The target is neurocalcin homolog isoform X1 from Lineus longissimus.

Target sequence: MGSRLTKRKMGGEGSKISPKDLKDVKANTEFDSKEIKTWYKDFSQSCPEGKLGKKEMAMMFTNLFPDGDPDTFTENVFRTYDTNGDGSVDFREFMIGISVTSRGSFDEKLKWAFELYDQDNNGSISKEEAIDIITAVQKMHGTAEQSPGELVDKMFESFDLNKDGKLSKEEFIEGSRKDPSFTKMLEW

Starting binder sequence: QNAAILFIILFYNPPDELVRRLIIYLLIIARYEASDDDDDDEEAKRKYRRAKKEVKKLKKKIEKYLQ

Predicted structure:
């Protein structure tokens, strides 16, 4: 006979988004008011403190990729959503991130992918950063068919236009548009 | 072969409703799994079981967009 625990009855000020927050999210995303209200209801019920933590996002990824270990890749995705760096993703950050990744233009999605690779946010992707992300992707899928270092070497030979051992945002975006072999950096 | 589901979501533009439902069900699962195991909320447990089933279905639907 399991213990009896009170589940949430306190959804806050009725599970409604404030008009001010609704306007702000609408202005900064590709979603309309009805969509935002639906997302807010589901988000607030799933995240009653109004925030999505690293653990919760890691559990989402574990359920999406059950055959491997997505934790390292998840940390990188979380970083791109947690724009104020406080260790949690609030509803505004969540909606902006979803809007970019699901409804962004091709260029906006590539800029987000660049941000994922550019772990120290210095405006370029080093070979080390690329190796780290590709390694994390292989762990996530539970596969190791190709060496991350060999993949990165091939990509940088093709796309490092000024031969400085780094990819600028421009090189990354242009490479992704033009060369199917570059899709290895995007096979997530 | 296993599809790169995040790549599909990003670049093959599956219907927005499928992606939204996938994300919502993943949130429901994560919240339930992050909670203490002594929650007796039968409605939450039913939502969790439903969400697990729906994620499997949605992944298959989305993966077909690579093909």
């Amino acid at each position: 006979m399991g213990s009896r625990l009170t589940k949430r009855k306190m959804g806050g000020e009725g599970s409604k988004i404030s008009p001010k927050d609704l306007k702000d999210v609408k202005a900064n995303t590709e979603f309309d008011s009805k969509e935002i209200k639906t997302w807010y209801k589901d988000f607030s019920q799933s995240c009653p403190e109004g925030k999505l933590g690293k653990k919760e996002m890691a559990m989402m990824f574990t359920n999406l990729f059950p055959d491997g270990d997505p934790d390292t890749f998840t940390e990188n995705v979380f970083r791109t959503y947690d724009t104020n760096g406080d260790g949690s993703v609030d509803f505004r950050e969540f909606m902006i991130g979803i809007s970019v990744t699901s409804r962004g233009s091709f260029d906006e999605k590539l800029k987000w992918a660049f941000e994922l690779y550019d772990q120290d946010n210095n405006g370029s992707i080093s070979k080390e950063e690329a190796i780290d992300i590709i390694t994390a992707v292989q762990k996530m899928h539970g596969t190791a068919e190709q060496s991350p270092g060999e993949l990165v070497d091939k990509m940088f030979e093709s796309f490092d236009l000024n031969k400085d051992g780094k990819l600028s945002k421009e090189e990354f975006i242009e490479g992704s548009r033009k060369d199917p072999s570059f899709t290895k950096m995007l096979e997530w | 072969q296993n599809a790169a589901i995040l790549f599909i979501i990003l670049f093959y533009n599956p219907p927005d409703e499928l992606v939204r439902r996938l994300i919502i069900y993943l949130l429901i699962i994560a919240r339930y799994e992050a909670s203490d195991d002594d929650d007796d909320d039968e409605e939450a447990k039913r939502k969790y079981r439903r969400a697990k089933k729906e994620v499997k279905k949605l992944k298959k639907k989305i993966e077909k967009y690579l093909q």

All structures and binding effects described here are computed, not measured.

## Round 1: Three sites

L10K, D38F and K59M arrive together. The binder's Leu10, in helix 1, packs against the target's Thr101, Trp112 and Trp188. Its loop residue Asp38 has no steady partner, and its Lys59, in helix 3, hydrogen-bonds to the backbone of target Leu64.

The calculation disfavors the combination. Lys10 makes backbone hydrogen bonds but leaves both tryptophans, Phe38 finds no partner, and Met59 only grazes Leu64. Putting a charge in an aromatic site is a plausible cost, though no swap is isolated.

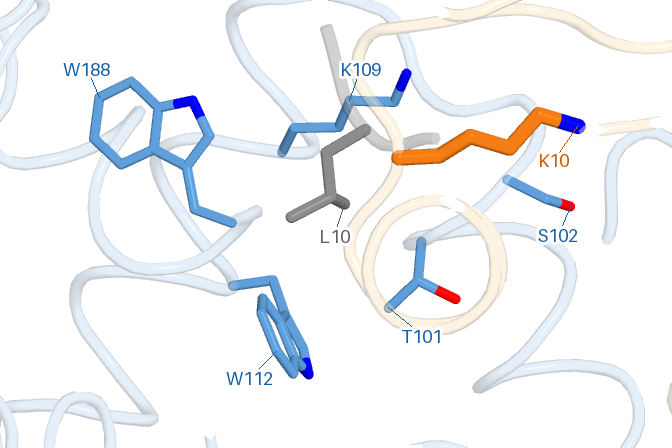
L10K, with the old side chain gray, the new one orange, and target residues including Thr101, Trp112 and Trp188 blue. Throughout, dashed lines are the polar contacts of just the one model drawn; the text goes by what most predictions agree on, which may be fewer bonds.

## Round 2: The N-terminal end

N2L replaces the binder's Asn2, which has no lasting target contact. The modelled interface deteriorates sharply. Leu2 merely brushes the target's Phe65 and Trp188, while binder Leu10 loses Trp188. The new side chain may disturb the seating of helix 1.

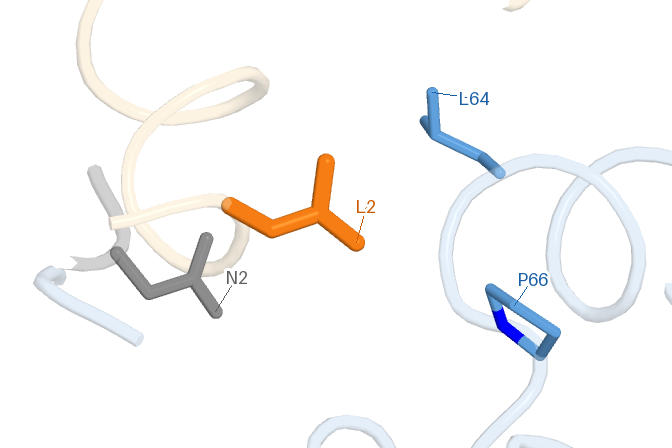
N2L near target Leu64 and Pro66, with the old binder laid onto the new pose.

## Round 3: Helix 3

K59T shortens the binder lysine that packs on target Leu64 and bonds to its backbone. Predicted affinity is essentially unchanged. Thr59 keeps only a faint touch, while binder Asn2 and Ala3 gain hydrogen bonds. The lysine's bond seems dispensable or readily offset, and the starting design remains the current lead.

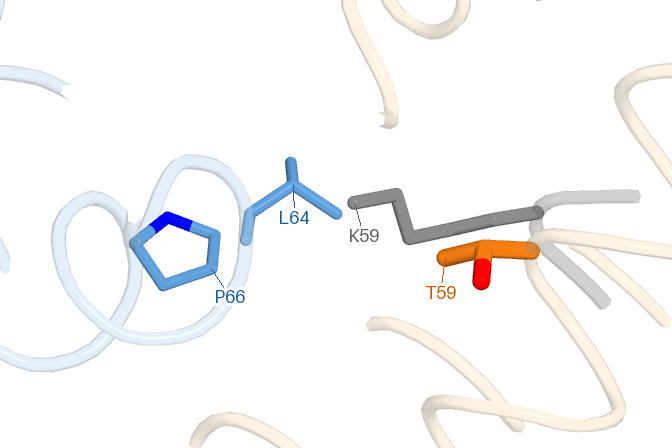
K59T beside target Leu64 and Pro66.

## Round 4: Just before helix 1

A4V enlarges the binder's Ala4, which lightly touches target Trp188. This swap comes out far behind in the prediction. Val4 has no steady partner, binder Leu6 and Leu10 both lose Trp188, and Leu6 also loses target Phe65. A branched side chain here may unsettle the adjoining helix.

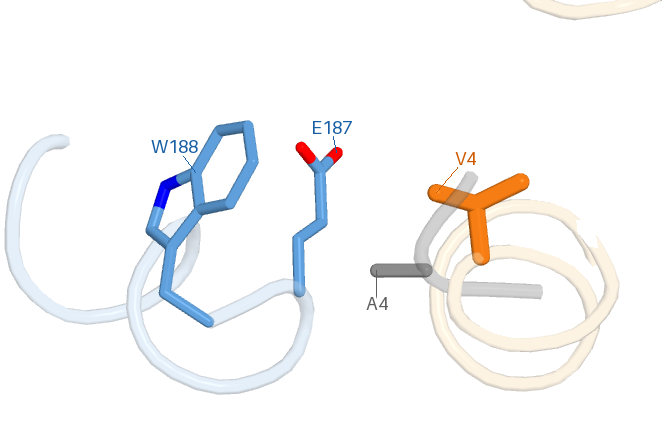
A4V near target Glu187 and Trp188.

## Round 5: The middle of helix 2

L26A trims the binder's Leu26, which lies against the target's Met60, Asn63 and Leu64. Predicted affinity is much lower. Ala26 reaches only Leu64, the pose shifts, and helix 1 loses packing too. Leucine's nonpolar bulk probably helps hold the whole binder in position.

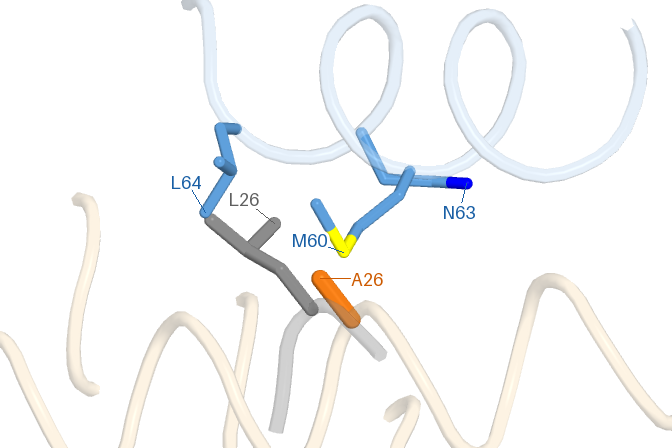
L26A with target Met60, Asn63 and Leu64.

## Round 6: Position 10

L10H alone changes the binder leucine that rests on target Thr101, Trp112 and Trp188. The swap is expected to hurt. His10 keeps both tryptophans and adds contact with target Lys109, but gives up Thr101, and binder Arg20 loses its salt bridge to target Asp42. A polar, flat ring may suit this site less well than an aliphatic chain.

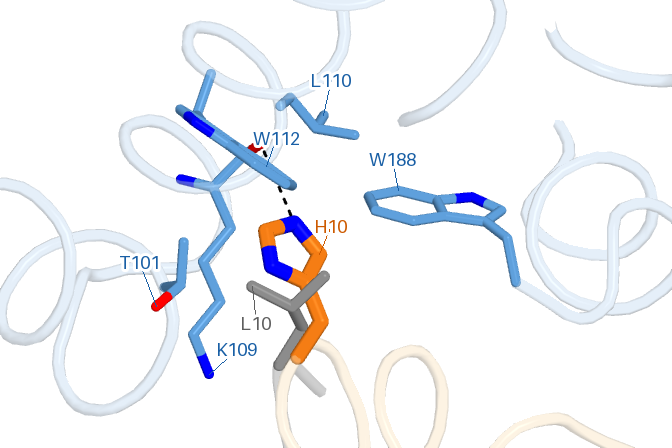
L10H among target Thr101, Lys109, Trp112 and Trp188.

## Round 7: Late in helix 2

R31F replaces the binder's Arg31, which packs on target Ser46 and Pro48. The calculation finds little to choose between them. Phe31 lies against the target's Cys47, Pro48, Leu52 and Glu56, so the site apparently accepts a hydrophobic residue without rewarding the extra packing. The swap is not kept.

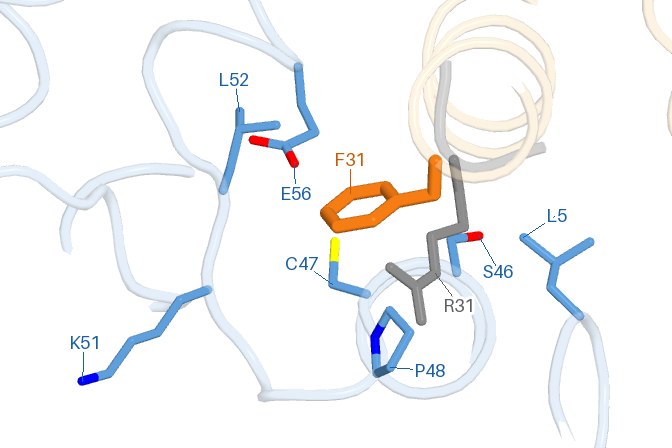
R31F near target Ser46, Cys47, Pro48, Leu52 and Glu56.

## Round 8: The acidic loop

D40P alters the binder's Asp40, which just reaches target Arg4. The modelled interface is no better or worse. Pro40 has no steady contact, suggesting that this spot contributes little, and the current lead stands.

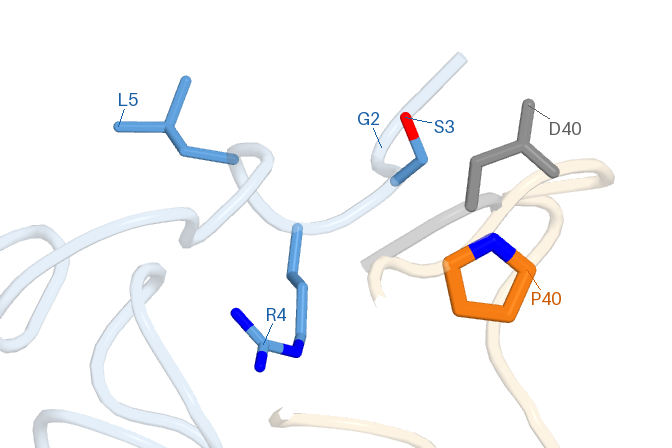
D40P near target Arg4 and Leu5.

## Round 9: The start of helix 2

D16I replaces the binder's Asp16, which forms a salt bridge with target Arg103. The swap is favored by the calculation and gives the new current lead. Ile16 packs against the target's Phe31 and Trp39. Covering these aromatic rings is probably worth more than the salt bridge, since charged groups pay a price for shedding water.

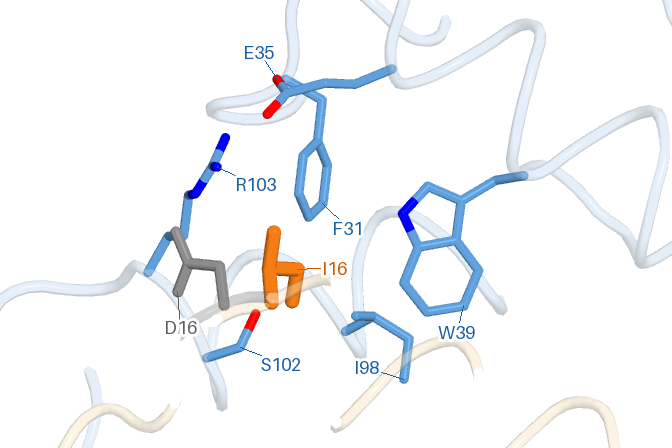
D16I with target Phe31, Trp39 and Arg103.

## Round 10: Between helices 1 and 2

N13S shortens the binder's Asn13, which hydrogen-bonds to target Lys109. The variant falls far behind the current lead in the prediction. Ser13 only skims the target's Ser102 and Lys109, and binder Phe11 also loses Lys109. Serine may be too short to make a bond that organizes this corner.

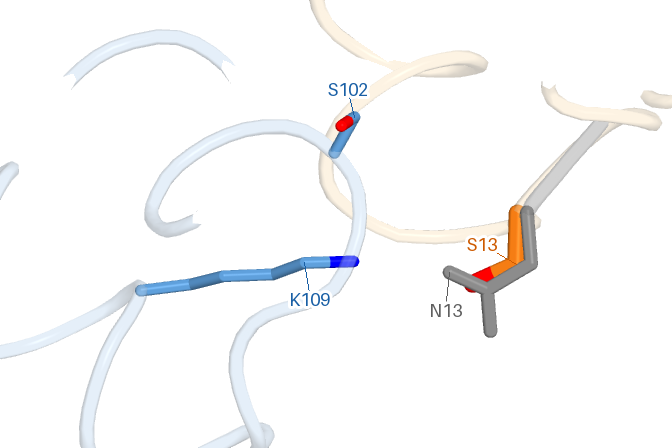
N13S beside target Ser102 and Lys109.

## Round 11: Across two helices

F11I, I23T and L27M are combined. In helix 1, binder Phe11 packs on target Phe106, Lys109 and Leu186. In helix 2, binder Ile23 meets target Trp39 and Phe94, and binder Leu27 meets target Ser46, Cys47 and Met60.

Predicted affinity drops steeply. Ile11 retains just a trace of contact with Lys109, Thr23 keeps its partners but is more polar, and Met27 trades Cys47 for target Phe43. Losing the aromatic ring is a likely cause, but the effects cannot be separated.

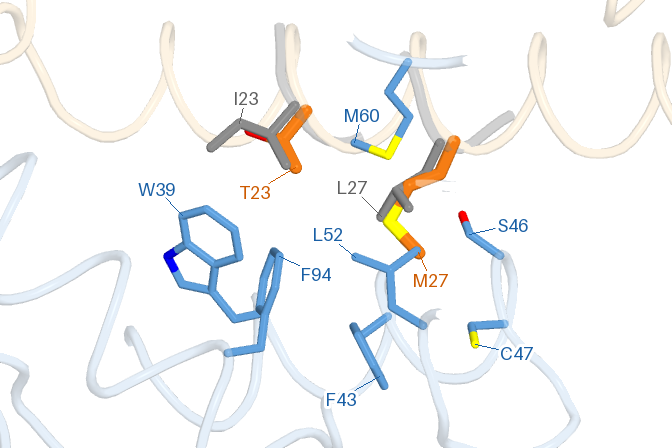
L27M and I23T among target Trp39, Phe43, Ser46, Met60 and Phe94.

## Round 12: Position 7

F7L changes the binder's Phe7, which packs from helix 1 onto target Leu186. The modelled interface deteriorates. Leu7 contacts target Glu187 instead, probably a poorer partner for a nonpolar side chain.

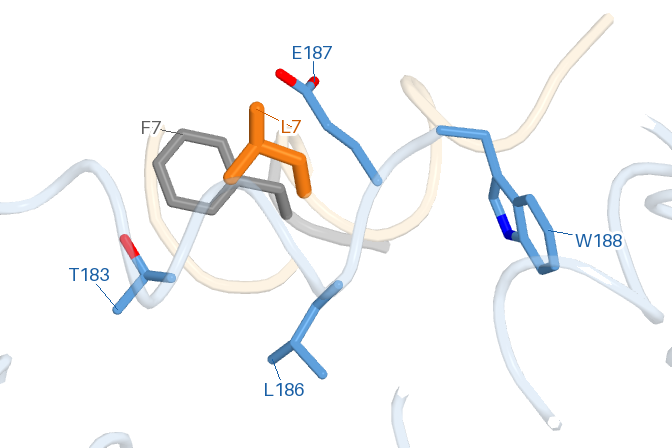
F7L near target Thr183, Leu186 and Glu187.

## Round 13: Position 26

L26P puts proline in place of the binder leucine contacting target Met60, Asn63 and Leu64. The calculation strongly disfavors it and yields no reliable bound arrangement. Like alanine, proline lacks leucine's reach, and its inability to donate a backbone hydrogen bond probably also distorts helix 2.

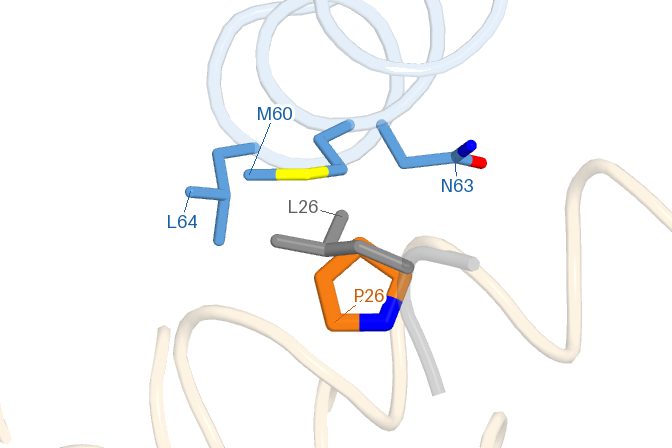
L26P with target Met60, Asn63 and Leu64.

## Round 14: Position 52

K52R swaps the binder's Lys52, a helix 3 residue in glancing contact with target Asn63. Predicted affinity holds about level. Arg52 has no steady partner, as might be expected at a peripheral site, and is not carried forward.

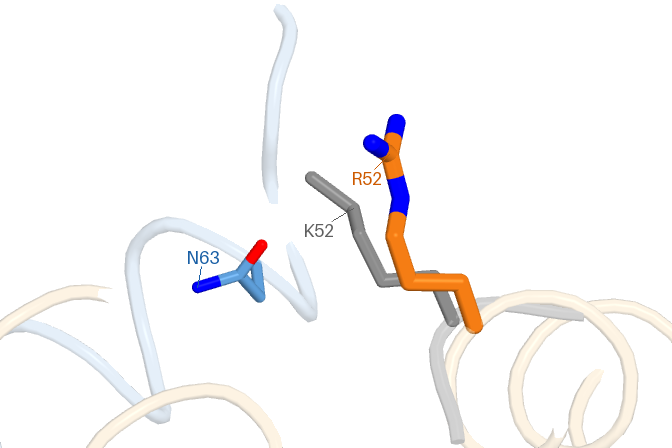
K52R near target Asn63.

## Round 15: Position 37

D37E lengthens the binder's Asp37, a loop residue without a stable target contact. The swap is expected neither to help nor to hurt. Glu37 keeps the charge and likewise finds no partner, so the current lead stays.

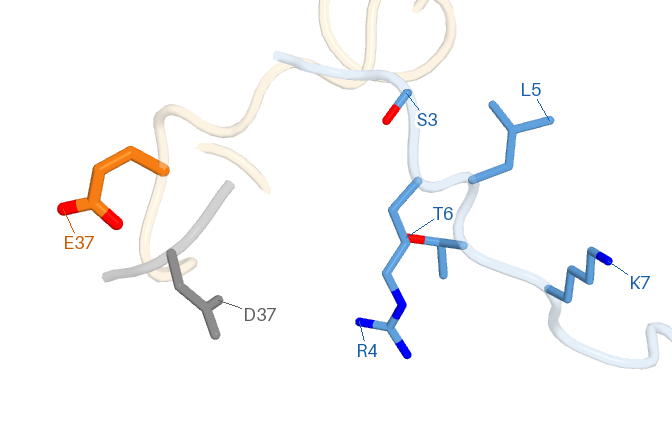
D37E near target Arg4, Leu5 and Lys7.

## Round 16: One swap in each helix

L10I, R31M and L66A come together. Binder Leu10 packs on target Thr101, Trp112 and Trp188. In the current lead, binder Arg31 bonds to the backbone of target Ser46, packs on Pro48 and forms salt bridges with Glu49 and Glu56. Binder Leu66 has no steady contact.

The trio comes out ahead in the prediction, and all three swaps enter the current lead. Ile10 packs on the target's Lys109 and both tryptophans, Met31 lies against its Cys47 and Glu56, and Ala66 remains uninvolved. A better nonpolar fit may be responsible, but no single swap can be credited.

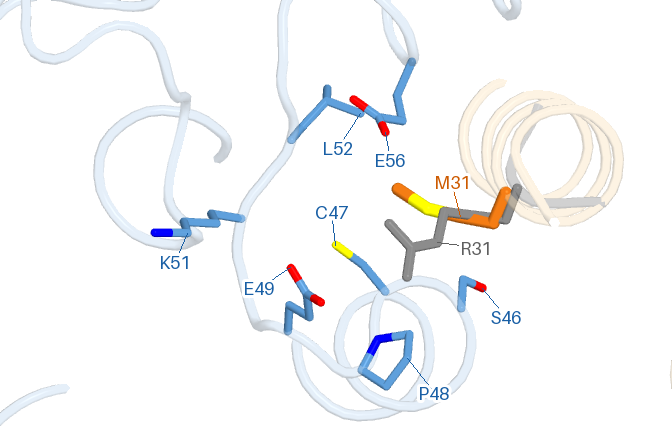
R31M near target Ser46, Cys47, Glu49 and Glu56.

## Round 17: Position 11

F11D replaces the binder ring that sits among target Phe106, Lys109, Leu110 and Leu186. Predicted affinity is lower. Asp11 forms a salt bridge with target Lys184, but the pose shifts and binder Leu6 loses target Phe65, Phe73 and Trp188. A charge pair apparently cannot replace the hydrophobic packing.

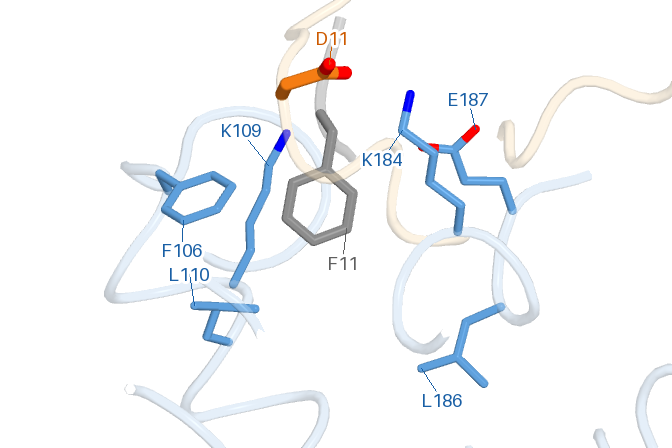
F11D with target Phe106, Leu110, Lys184 and Leu186.

## Round 18: Helix 1 to helix 2

F7L, N13R and I16V are combined. Binder Phe7 packs on target Thr183 and Leu186, binder Asn13 bonds to target Lys109, and binder Ile16 covers target Phe31, Trp39 and Arg103.

The calculation heavily disfavors the set. Leu7 moves to target Ala136, and Val16 keeps only Arg103. Arg13 bonds to the backbone of target Gly104 but brings its positive charge close to Lys109. F7L is already disfavored alone, and the other two may add to the cost.

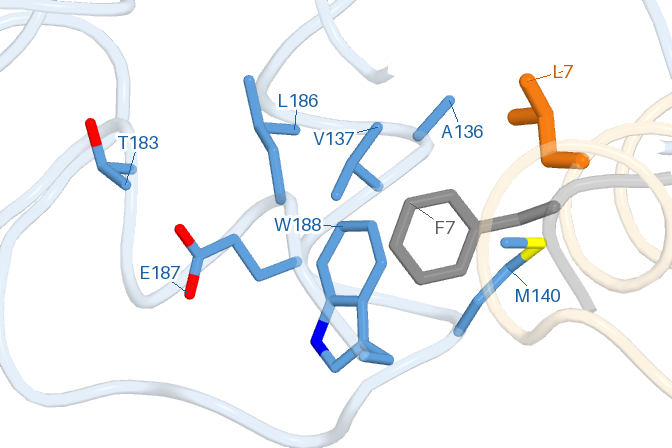
F7L near target Ala136, Thr183 and Leu186.

## What the predictions favor

The best design is that of round 16, carrying L10I, D16I, R31M and L66A. It comes out far ahead of the start in the prediction, with a confidently modelled interface.

Final binder sequence: QNAAILFIIIFYNPPIELVRRLIIYLLIIAMYEASDDDDDDEEAKRKYRRAKKEVKKLKKKIEKYAQ

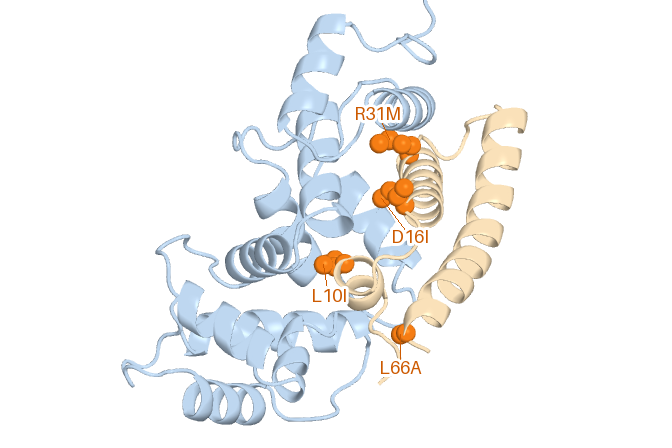
The final complex, with the target pale blue, the binder pale orange and side chains that differ from the start as orange spheres.

The predictions favor hydrophobic packing along two binder helices. On helix 1, they prefer phenylalanine at 7 and 11, facing the target's Leu186 and Phe106, and leucine or isoleucine at 10, against its Trp112 and Trp188. On helix 2, they favor isoleucine at 16 over the target's Phe31 and Trp39, and leucine at 26 against its Met60 and Leu64. Binder Leu6, Ile23 and Leu27 extend this packing but are not tested singly. Between the helices, asparagine at 13 is preferred for its hydrogen bond to target Lys109.

Binder positions 31, 37, 40, 52 and 59 tolerate the single swaps tried. The calculations argue against polar or charged residues at 10 and 11, alanine or proline at 26, and bulkier nonpolar residues at 2 and 4. Above all, they favor keeping helix 1 seated against target Trp188, a contact weakened in many of the disfavored designs.